# A nanobody against a DUF4926 domain-containing protein

The target was a DUF4926 domain-containing protein from Cyanobacteriota.

Target sequence: MIEPQLFDVIELLVDLPEFNLSLGARGAIVDCYSDGNYEIEFSDRDGETIALCTLSSNQFVVVWQAQTKRWLLVSEQLATVVDRLSEEEQKQVLNFALSLCQK

Starting nanobody, numbered sequentially rather than by an antibody scheme: EVQLVESGGGLVQPGGSLRLSCAASGFNFSMFAMSWVRQAPGKGLEWVATIFSRGSRTDYVDSVQGRFTISRDNAKKSLYLQMNSLRAEDTAVYYCARGLSPRRRRNLDNVKRGQGTLVTVSS

The predicted pose of the binder on its target:
């Protein structure tokens, strides 16, 4: 289980129109709170900060881990997201993955 | 609708103190970092201070470090700036702003902010 940590880079899993942020936007964790929320700093392509706000961990996935200074594999990102799903939803994901393998 | 209303400005002598307030409404205040920015007569906007959404970290521009204290009360949806040891150079209209990083140096004119409160530091 990859738990978000300070200075990790994250990618949004939802649109956040009140912050003017879209799904796929990347930001950095700049503080971690005990209630499972995180302070995130979002920047545009030019490095200009566009938002500094708090998000819950189910709104994003870690894509770069600061402690190890590595990009997480898609499989590691997928495991984190799937871990949040119900058992029935996990079965649906498994079935889809198997269908891709068997084409 | 997002609203930010600054208050607490006035005329004060050098070395004096003022406490600014910002009342916020129309958004989830506790989910945003909040900042103070200021505009001196005839000059552009300058970032002054930022406080994280839970108050866990504060940052200040070098010229006010040690003299100004940013704080917030999330239950009252209010942001504050305690200004001590005021100098003539601190004369400006002060605005509160939401979601502004202390590292933002460009496009400050586009920052969502209130109408401002005037602070005049003069003998």
């Amino acid at each position: 289980m990859i738990e978000p940590q300070l200075f990790d880079v994250i990618e949004l899993l939802v649109d956040l129109p009140e912050f003017n942020l879209s799904l796929g936007a990347r930001g950095a964790i700049v503080d971690c709170y005990s209630d499972g929320n995180y302070e995130i700093e979002f920047s545009d392509r030019d490095g200009e900060t566009i938002a500094l706000c708090t998000l819950s961990s189910n709104q994003f996935v870690v894509v770069w881990q600061a402690q190890t200074k590595r990009w997480l594999l898609v499989s590691e990102q997928l495991a984190t997201v799937v871990d949040r799903l119900s058992e029935e939803e996990q079965k649906q994901v498994l079935n889809f993955a198997l269908s891709l393998c068997q084409k | 609708e997002v609203q930010l209303v600054e208050s607490g400005g006035g005329l004060v002598q050098p070395g004096g103190s003022l406490r600014l307030s910002c009342a916020a409404s129309g958004f989830n205040f506790s989910m945003f970092a909040m900042s103070w920015v200021r505009q001196a007569p005839g000059k552009g906007l300058e970032w002054v201070a930022t406080i994280f959404s839970r108050g866990s970290r504060t940052d200040y521009v070098d010229s006010v470090q040690g003299r100004f204290t940013i704080s917030r009360d999330n239950a009252k949806k209010s942001l504050y700036l305690q200004m001590n040891s005021l100098r003539a150079e601190d004369t400006a209209v002060y605005y509160c702003a939401r979601g502004l990083s202390p590292r933002r140096r460009r496009n400050l004119d586009n920052v969502k902010r209130g109408q401002g409160t005037l602070v005049t530091v003069s003998s």

All structures and binding effects described here were predicted, and none was measured.

## CDR2 and CDR3 on the target's strands

The first mutant was F52→S/R54→E/R105→Y. In the binder's CDR2, F52 lay against target V30, D31, E39 and L52, while R54 rested on target Y33 and formed a salt bridge with D35. R105 in CDR3 had no lasting partner. In this binder, the changes sharply reduced predicted binding relative to the parent, the best design so far. No reliable bound arrangement emerged. Serine probably left a packing gap, and glutamate may have been repelled by target D35.

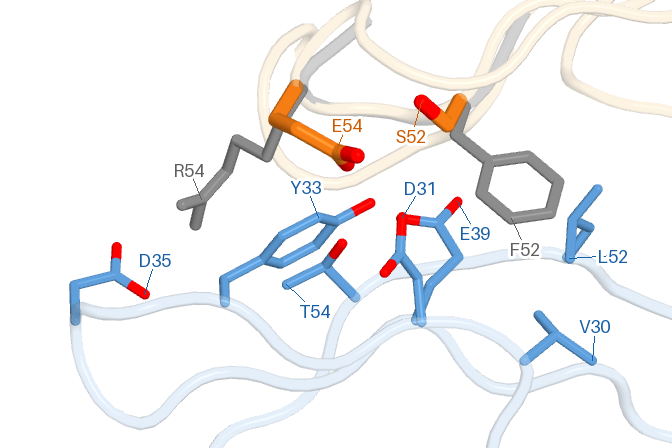
F52→S/R54→E are overlaid on the parent's pose near target V30, Y33, D35 and L52, with old side chains gray, new ones orange and target residues blue. Each close-up shows one of several predicted models, with close polar atoms joined by dashes; the text follows the consensus of the predictions, so the two can differ.

G99→S/R103→N altered CDR3, where G99 shared a backbone hydrogen bond with target L52 and R103 formed a salt bridge with target E41. The result was a predicted gain, and this mutant became the parent. S99 packed against target A51 and L52 and still bonded to the latter's backbone, whereas N103 hardly reached target E41. Binder S101 and R104 gained hydrogen bonds to target T49. The closer fit along the strand may have outweighed the lost salt bridge.

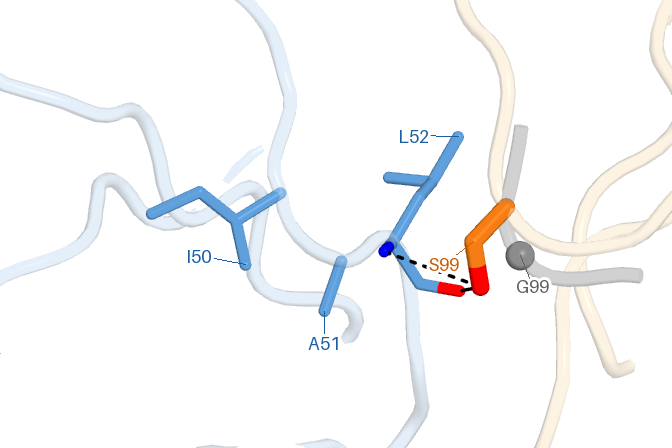
G99→S is shown beside target I50, A51 and L52.

F52→L/R54→F/S56→T replaced the ring lying on target V30 and L52, the arginine paired with target D35, and a serine hydrogen-bonded to target D31 and Y33. The combination was expected to weaken binding greatly and was discarded. The mutant could not be placed with confidence, which suggested that generic hydrophobic bulk was no substitute for the shape and polar bonds of CDR2.

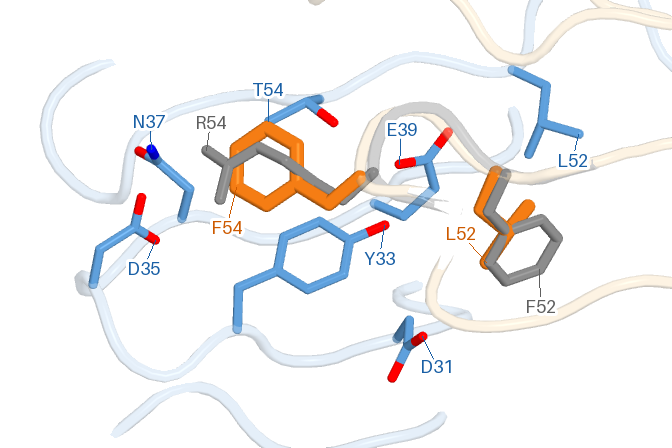
F52→L/R54→F appear with target D31, Y33, D35, E39 and L52.

F52→I/N103→Y/R106→N changed the same ring, an asparagine that grazed target E41, and an arginine that lay against target E48 and bonded to it through the backbone. With these in place, predicted binding fell steeply, and the parent was kept. No dependable complex was modelled. Branched isoleucine may have fitted poorly where a flat ring had been, although the CDR3 changes could also have contributed.

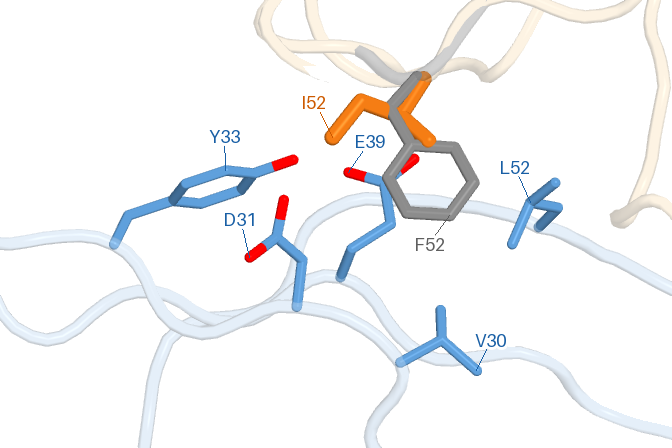
F52→I is overlaid on the parent's pose among target V30, D31, Y33, E39 and L52.

S56→N/S99→G/R106→T involved the binder's partners for target D31 and Y33, for A51 and L52, and for E48, respectively. In this binder, the changes reduced predicted binding and were dropped. N56 kept both hydrogen bonds, but G99 only skimmed the strand and T106 no longer held target E48. This was consistent with a useful role for S99, without separating it from that of R106.

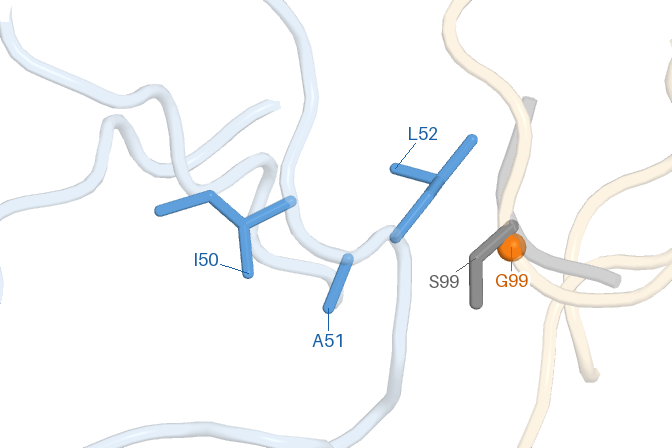
S99→G is shown against target I50, A51 and L52.

## The CDR1 edge and the CDR2 hydrogen bonds

In F32→W/S101→K, the original phenylalanine in CDR1 touched F19 on a target helix, and the serine hydrogen-bonded to target E41 and T49. The predicted result was approximate parity with the parent, which was retained. W32 reached target E18 as well as F19, while K101 packed against target L52 and formed a salt bridge with E41. These additions may only have offset the lost serine bonds.

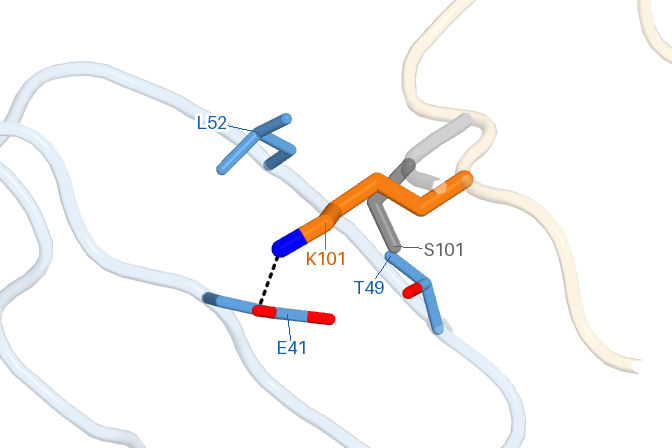
S101→K appears with target E41, T49 and L52.

S53→T/S56→T added a methyl group to each of two CDR2 serines, the first bonded to target E39 and T54 and the second to target D31 and Y33. The pair was expected to weaken binding severely and was not carried forward. T53 still held target E39 but packed against T54 without bonding to it, and T56 lost both hydrogen bonds. These sites probably had too little room to accept a branch and still align the hydroxyl.

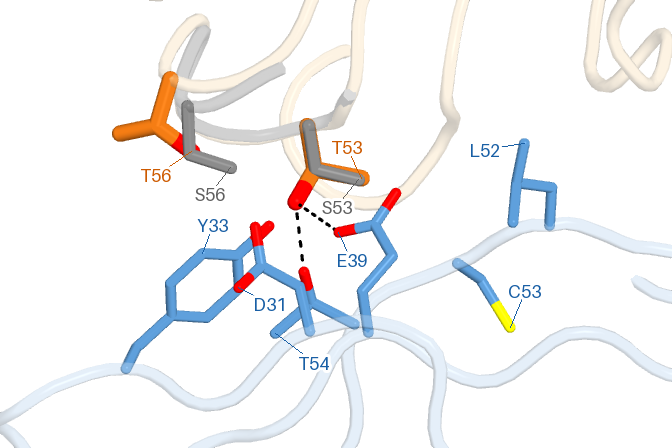
S53→T/S56→T are shown with target D31, Y33, E39 and T54.

## Around target L52 and Y33

F52→R/L100→A/S101→W replaced the CDR2 ring spanning target V30 and L52, a leucine that brushed target L52, and the serine bonded to target E41 and T49. With these in place, computed binding fell far below that of the parent, which stayed. No convincing pose was found. Despite the nearby acids, arginine may have been a poor cover for the nonpolar patch, and tryptophan may have crowded CDR3.

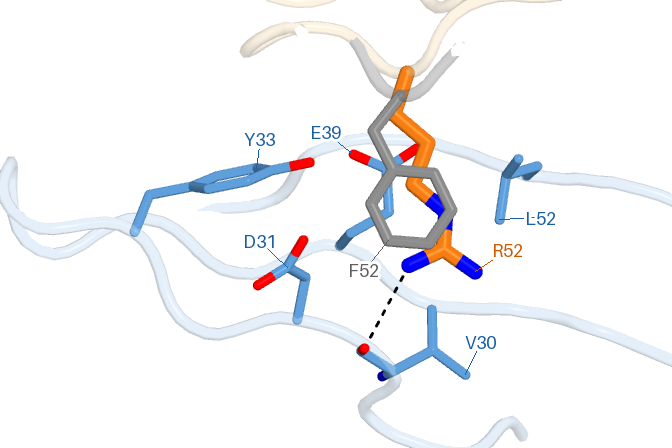
F52→R appears among target V30, D31, Y33, E39 and L52.

Before T50→D/S53→G/S99→R, binder T50 had only glancing contact with target L52, S53 bonded to target E39 and T54, and S99 fitted against target A51 and L52. In this binder, the changes greatly reduced predicted binding and were rejected. The mutant's position on the target was uncertain. Plausible causes included the missing hydroxyl at 53, excess bulk at 99 and an added acid facing an acidic surface.

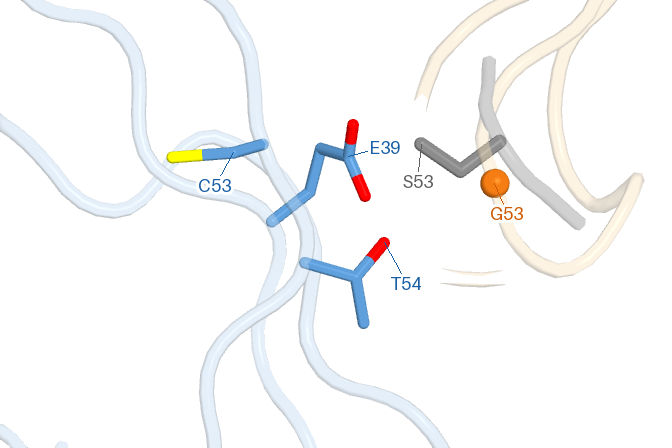
S53→G is shown beside target E39, C53 and T54.

F52→Y/R54→Y/S99→R changed two residues that packed against target L52, along with the arginine that engaged target Y33 and D35. The result was a large predicted loss, so the parent stood. With no trustworthy pose, the cause remained open, but tyrosine at 54 could not have supplied a salt bridge, and arginine may again have been too large at 99.

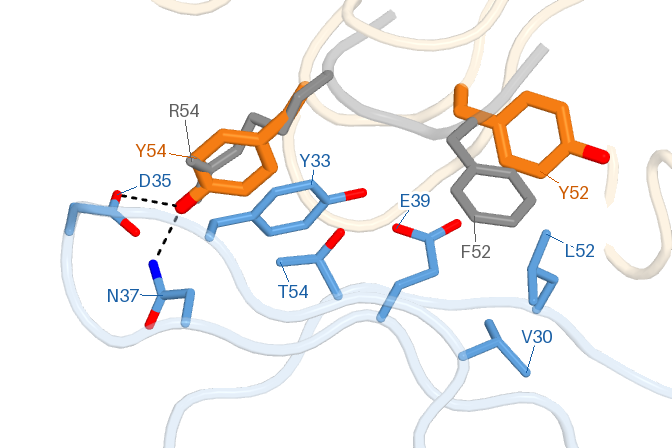
F52→Y/R54→Y appear with target V30, Y33, D35, E39 and L52.

## CDR1 and CDR2 near target F19 and T54

M31→L/R54→K/S56→W altered a methionine that touched target F19 and shared a backbone bond with T54, plus the two CDR2 residues engaging target D31, Y33 and D35. It was expected to weaken binding markedly and was set aside. K54 preserved the arginine's contacts, but L31 lost target F19, and W56 lay on target Y33 without either hydrogen bond. Positions 31 and 56 were therefore the likelier sources of the loss.

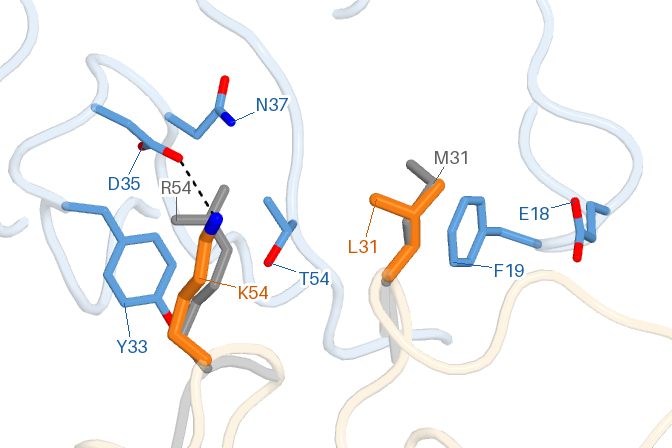
M31→L/R54→K are shown with target F19, Y33, D35 and T54.

M31→W/S53→W/R106→N replaced binder residues that contacted target F19, E39, T54 and E48. With these in place, predicted binding dropped sharply, leaving the parent unchanged. No credible complex emerged. Tryptophan probably overfilled position 53, where even threonine had accompanied a large loss.

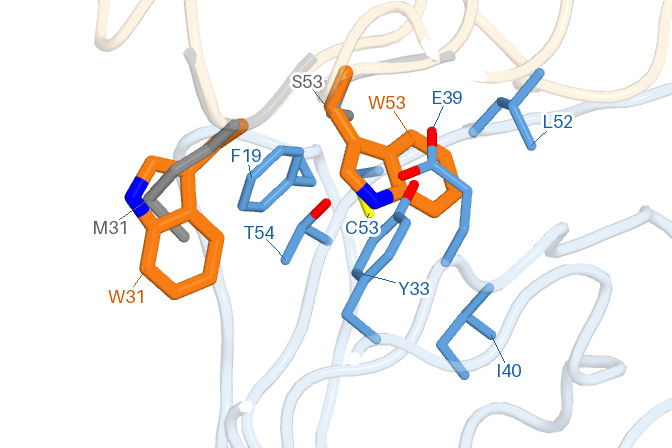
M31→W/S53→W are overlaid on the parent's pose near target F19, E39, C53 and T54.

M31→I/F32→W/N103→R changed both CDR1 residues resting on target F19 and the asparagine at the fringe of target E41. In this binder, the changes boosted predicted binding, and all three passed into the new parent. I31 packed against target F19 and T54, W32 covered target E18 and F19, and R103 restored the salt bridge to target E41, although three CDR3 hydrogen bonds were lost. Fuller CDR1 packing and the recovered charge pair probably helped, but their shares could not be separated.

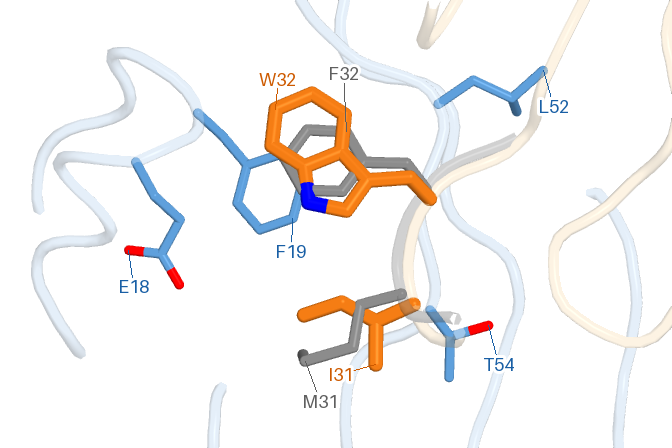
M31→I/F32→W appear with target E18, F19, L52 and T54.

I31→M/F52→R/R106→T exchanged the isoleucine on target F19 and T54, the ring on target V30 and L52, and the arginine alongside target E48. The result was a heavy predicted loss, and the mutant was discarded. Like the earlier one with R52, it had no reliable pose, again pointing to the missing ring as a likely cause.

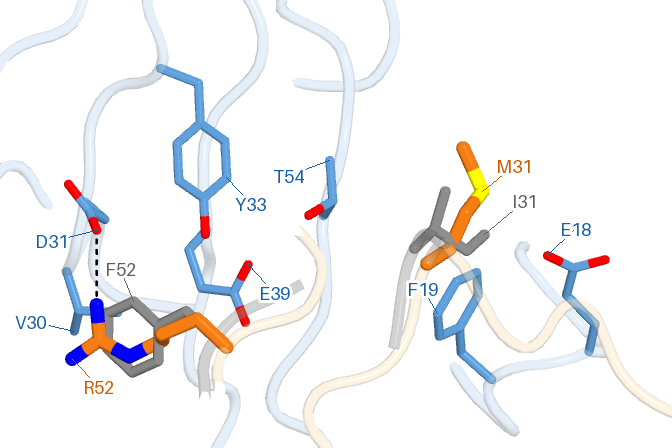
I31→M/F52→R are shown with target F19, V30, D31, E39 and T54.

## The target's acidic loop and neighboring strands

S101→K/P102→R/R104→D lay wholly in CDR3. S101 bonded to target E41 and touched T49, P102 grazed target L52, and R104 lay against target G47 and E48. The combination was expected to improve binding and became the parent. K101 packed along target E41, T49 and L52, while R102 found no steady partner. D104 hydrogen-bonded to both the side chain and backbone of target T49, despite the like charge of target E48 nearby. Binder R105 and R106 gained backbone bonds to target E48, and R106 also paired with target D46. Better seating of the whole loop probably outweighed the local repulsion.

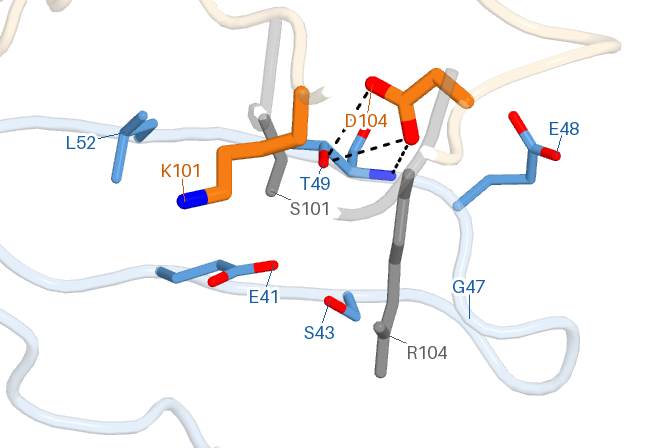
S101→K/R104→D appear with target E41, E48, T49 and L52.

R54→W/S99→V replaced the arginine engaging target Y33 and D35 and the serine against target A51 and L52. With both in place, predicted binding fell steeply, and neither was kept. W54 touched target Y33, N37 and T54 but made no salt bridge, V99 had no lasting contact, and binder D104 lost its bonds to target T49. The added packing apparently did not make up for the lost charge, and valine may have pushed CDR3 off the strand.

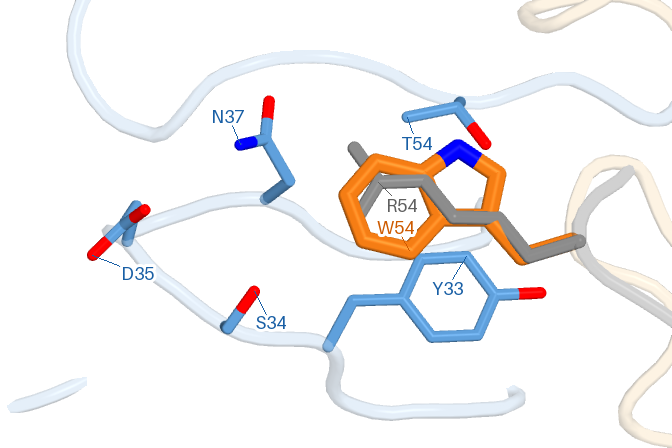
R54→W is shown with target Y33, D35, N37 and T54.

F52→Y/R103→K/D104→G changed the CDR2 ring on target V30 and L52, an arginine that by then only brushed target E48, and the aspartate bonded to target T49. In this binder, the changes reduced predicted binding and were not adopted. Y52 kept all the ring's contacts, while K103 made no steady ones. G104 lacked the bonds to target T49, binder R106 lost its salt bridge to target D46, and binder N107 lost its bonds to target E48 and T49. A looser CDR3 thus seemed a likelier explanation than the tyrosine.

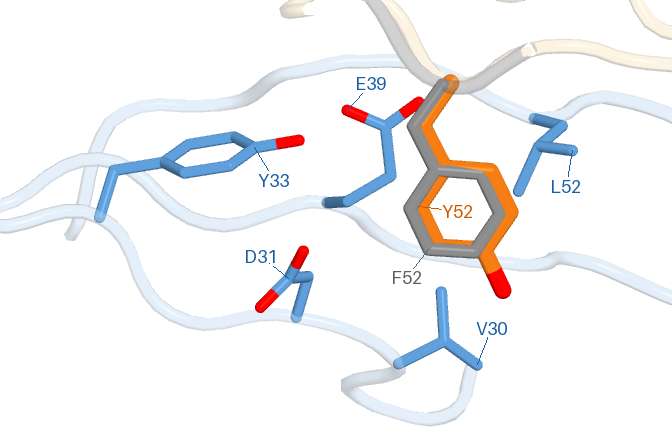
F52→Y appears among target V30, D31, Y33, E39 and L52.

## The whole interface

The best design carried M31→I/F32→W/G99→S/S101→K/P102→R/R104→D, with position 103 back at its original arginine. Its interface was modelled with confidence, and its predicted binding was far better than that of the starting nanobody.

Final sequence: EVQLVESGGGLVQPGGSLRLSCAASGFNFSIWAMSWVRQAPGKGLEWVATIFSRGSRTDYVDSVQGRFTISRDNAKKSLYLQMNSLRAEDTAVYYCARSLKRRDRRNLDNVKRGQGTLVTVSS

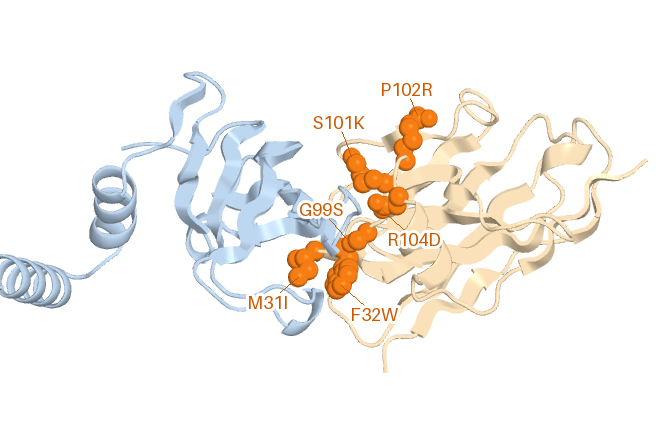
The final complex is shown with the target pale blue, the binder pale orange and side chains that differ from the start as orange spheres.

Every mutant combined several changes, so preferences at single binder positions remained inferences. In CDR2, the predictions favored the original residues: a flat aromatic ring at 52 over target V30 and L52, a positive side chain at 54 beside target Y33 and D35, and small hydrogen-bonding serines at 53 and 56. In CDR1, they favored isoleucine at 31 together with tryptophan at 32 against target F19, while the backbones of binder residues 31 and 33 paired with target T54 and L52.

In CDR3, the predictions favored serine at 99, close against target A51 and L52, and a loop in which K101 lay along the strands, D104 bonded to target T49, and R106 reached target D44 and D46. Positive charge suited this acidic target where it had a definite partner, but a well-placed hydrogen-bonding acid was also accommodated. The predictions disfavored combinations that removed the ring at 52 or the positive charge at 54, put β-branched or very bulky side chains at 53, 56 or 99, or stripped CDR3 of its bonds to target T49.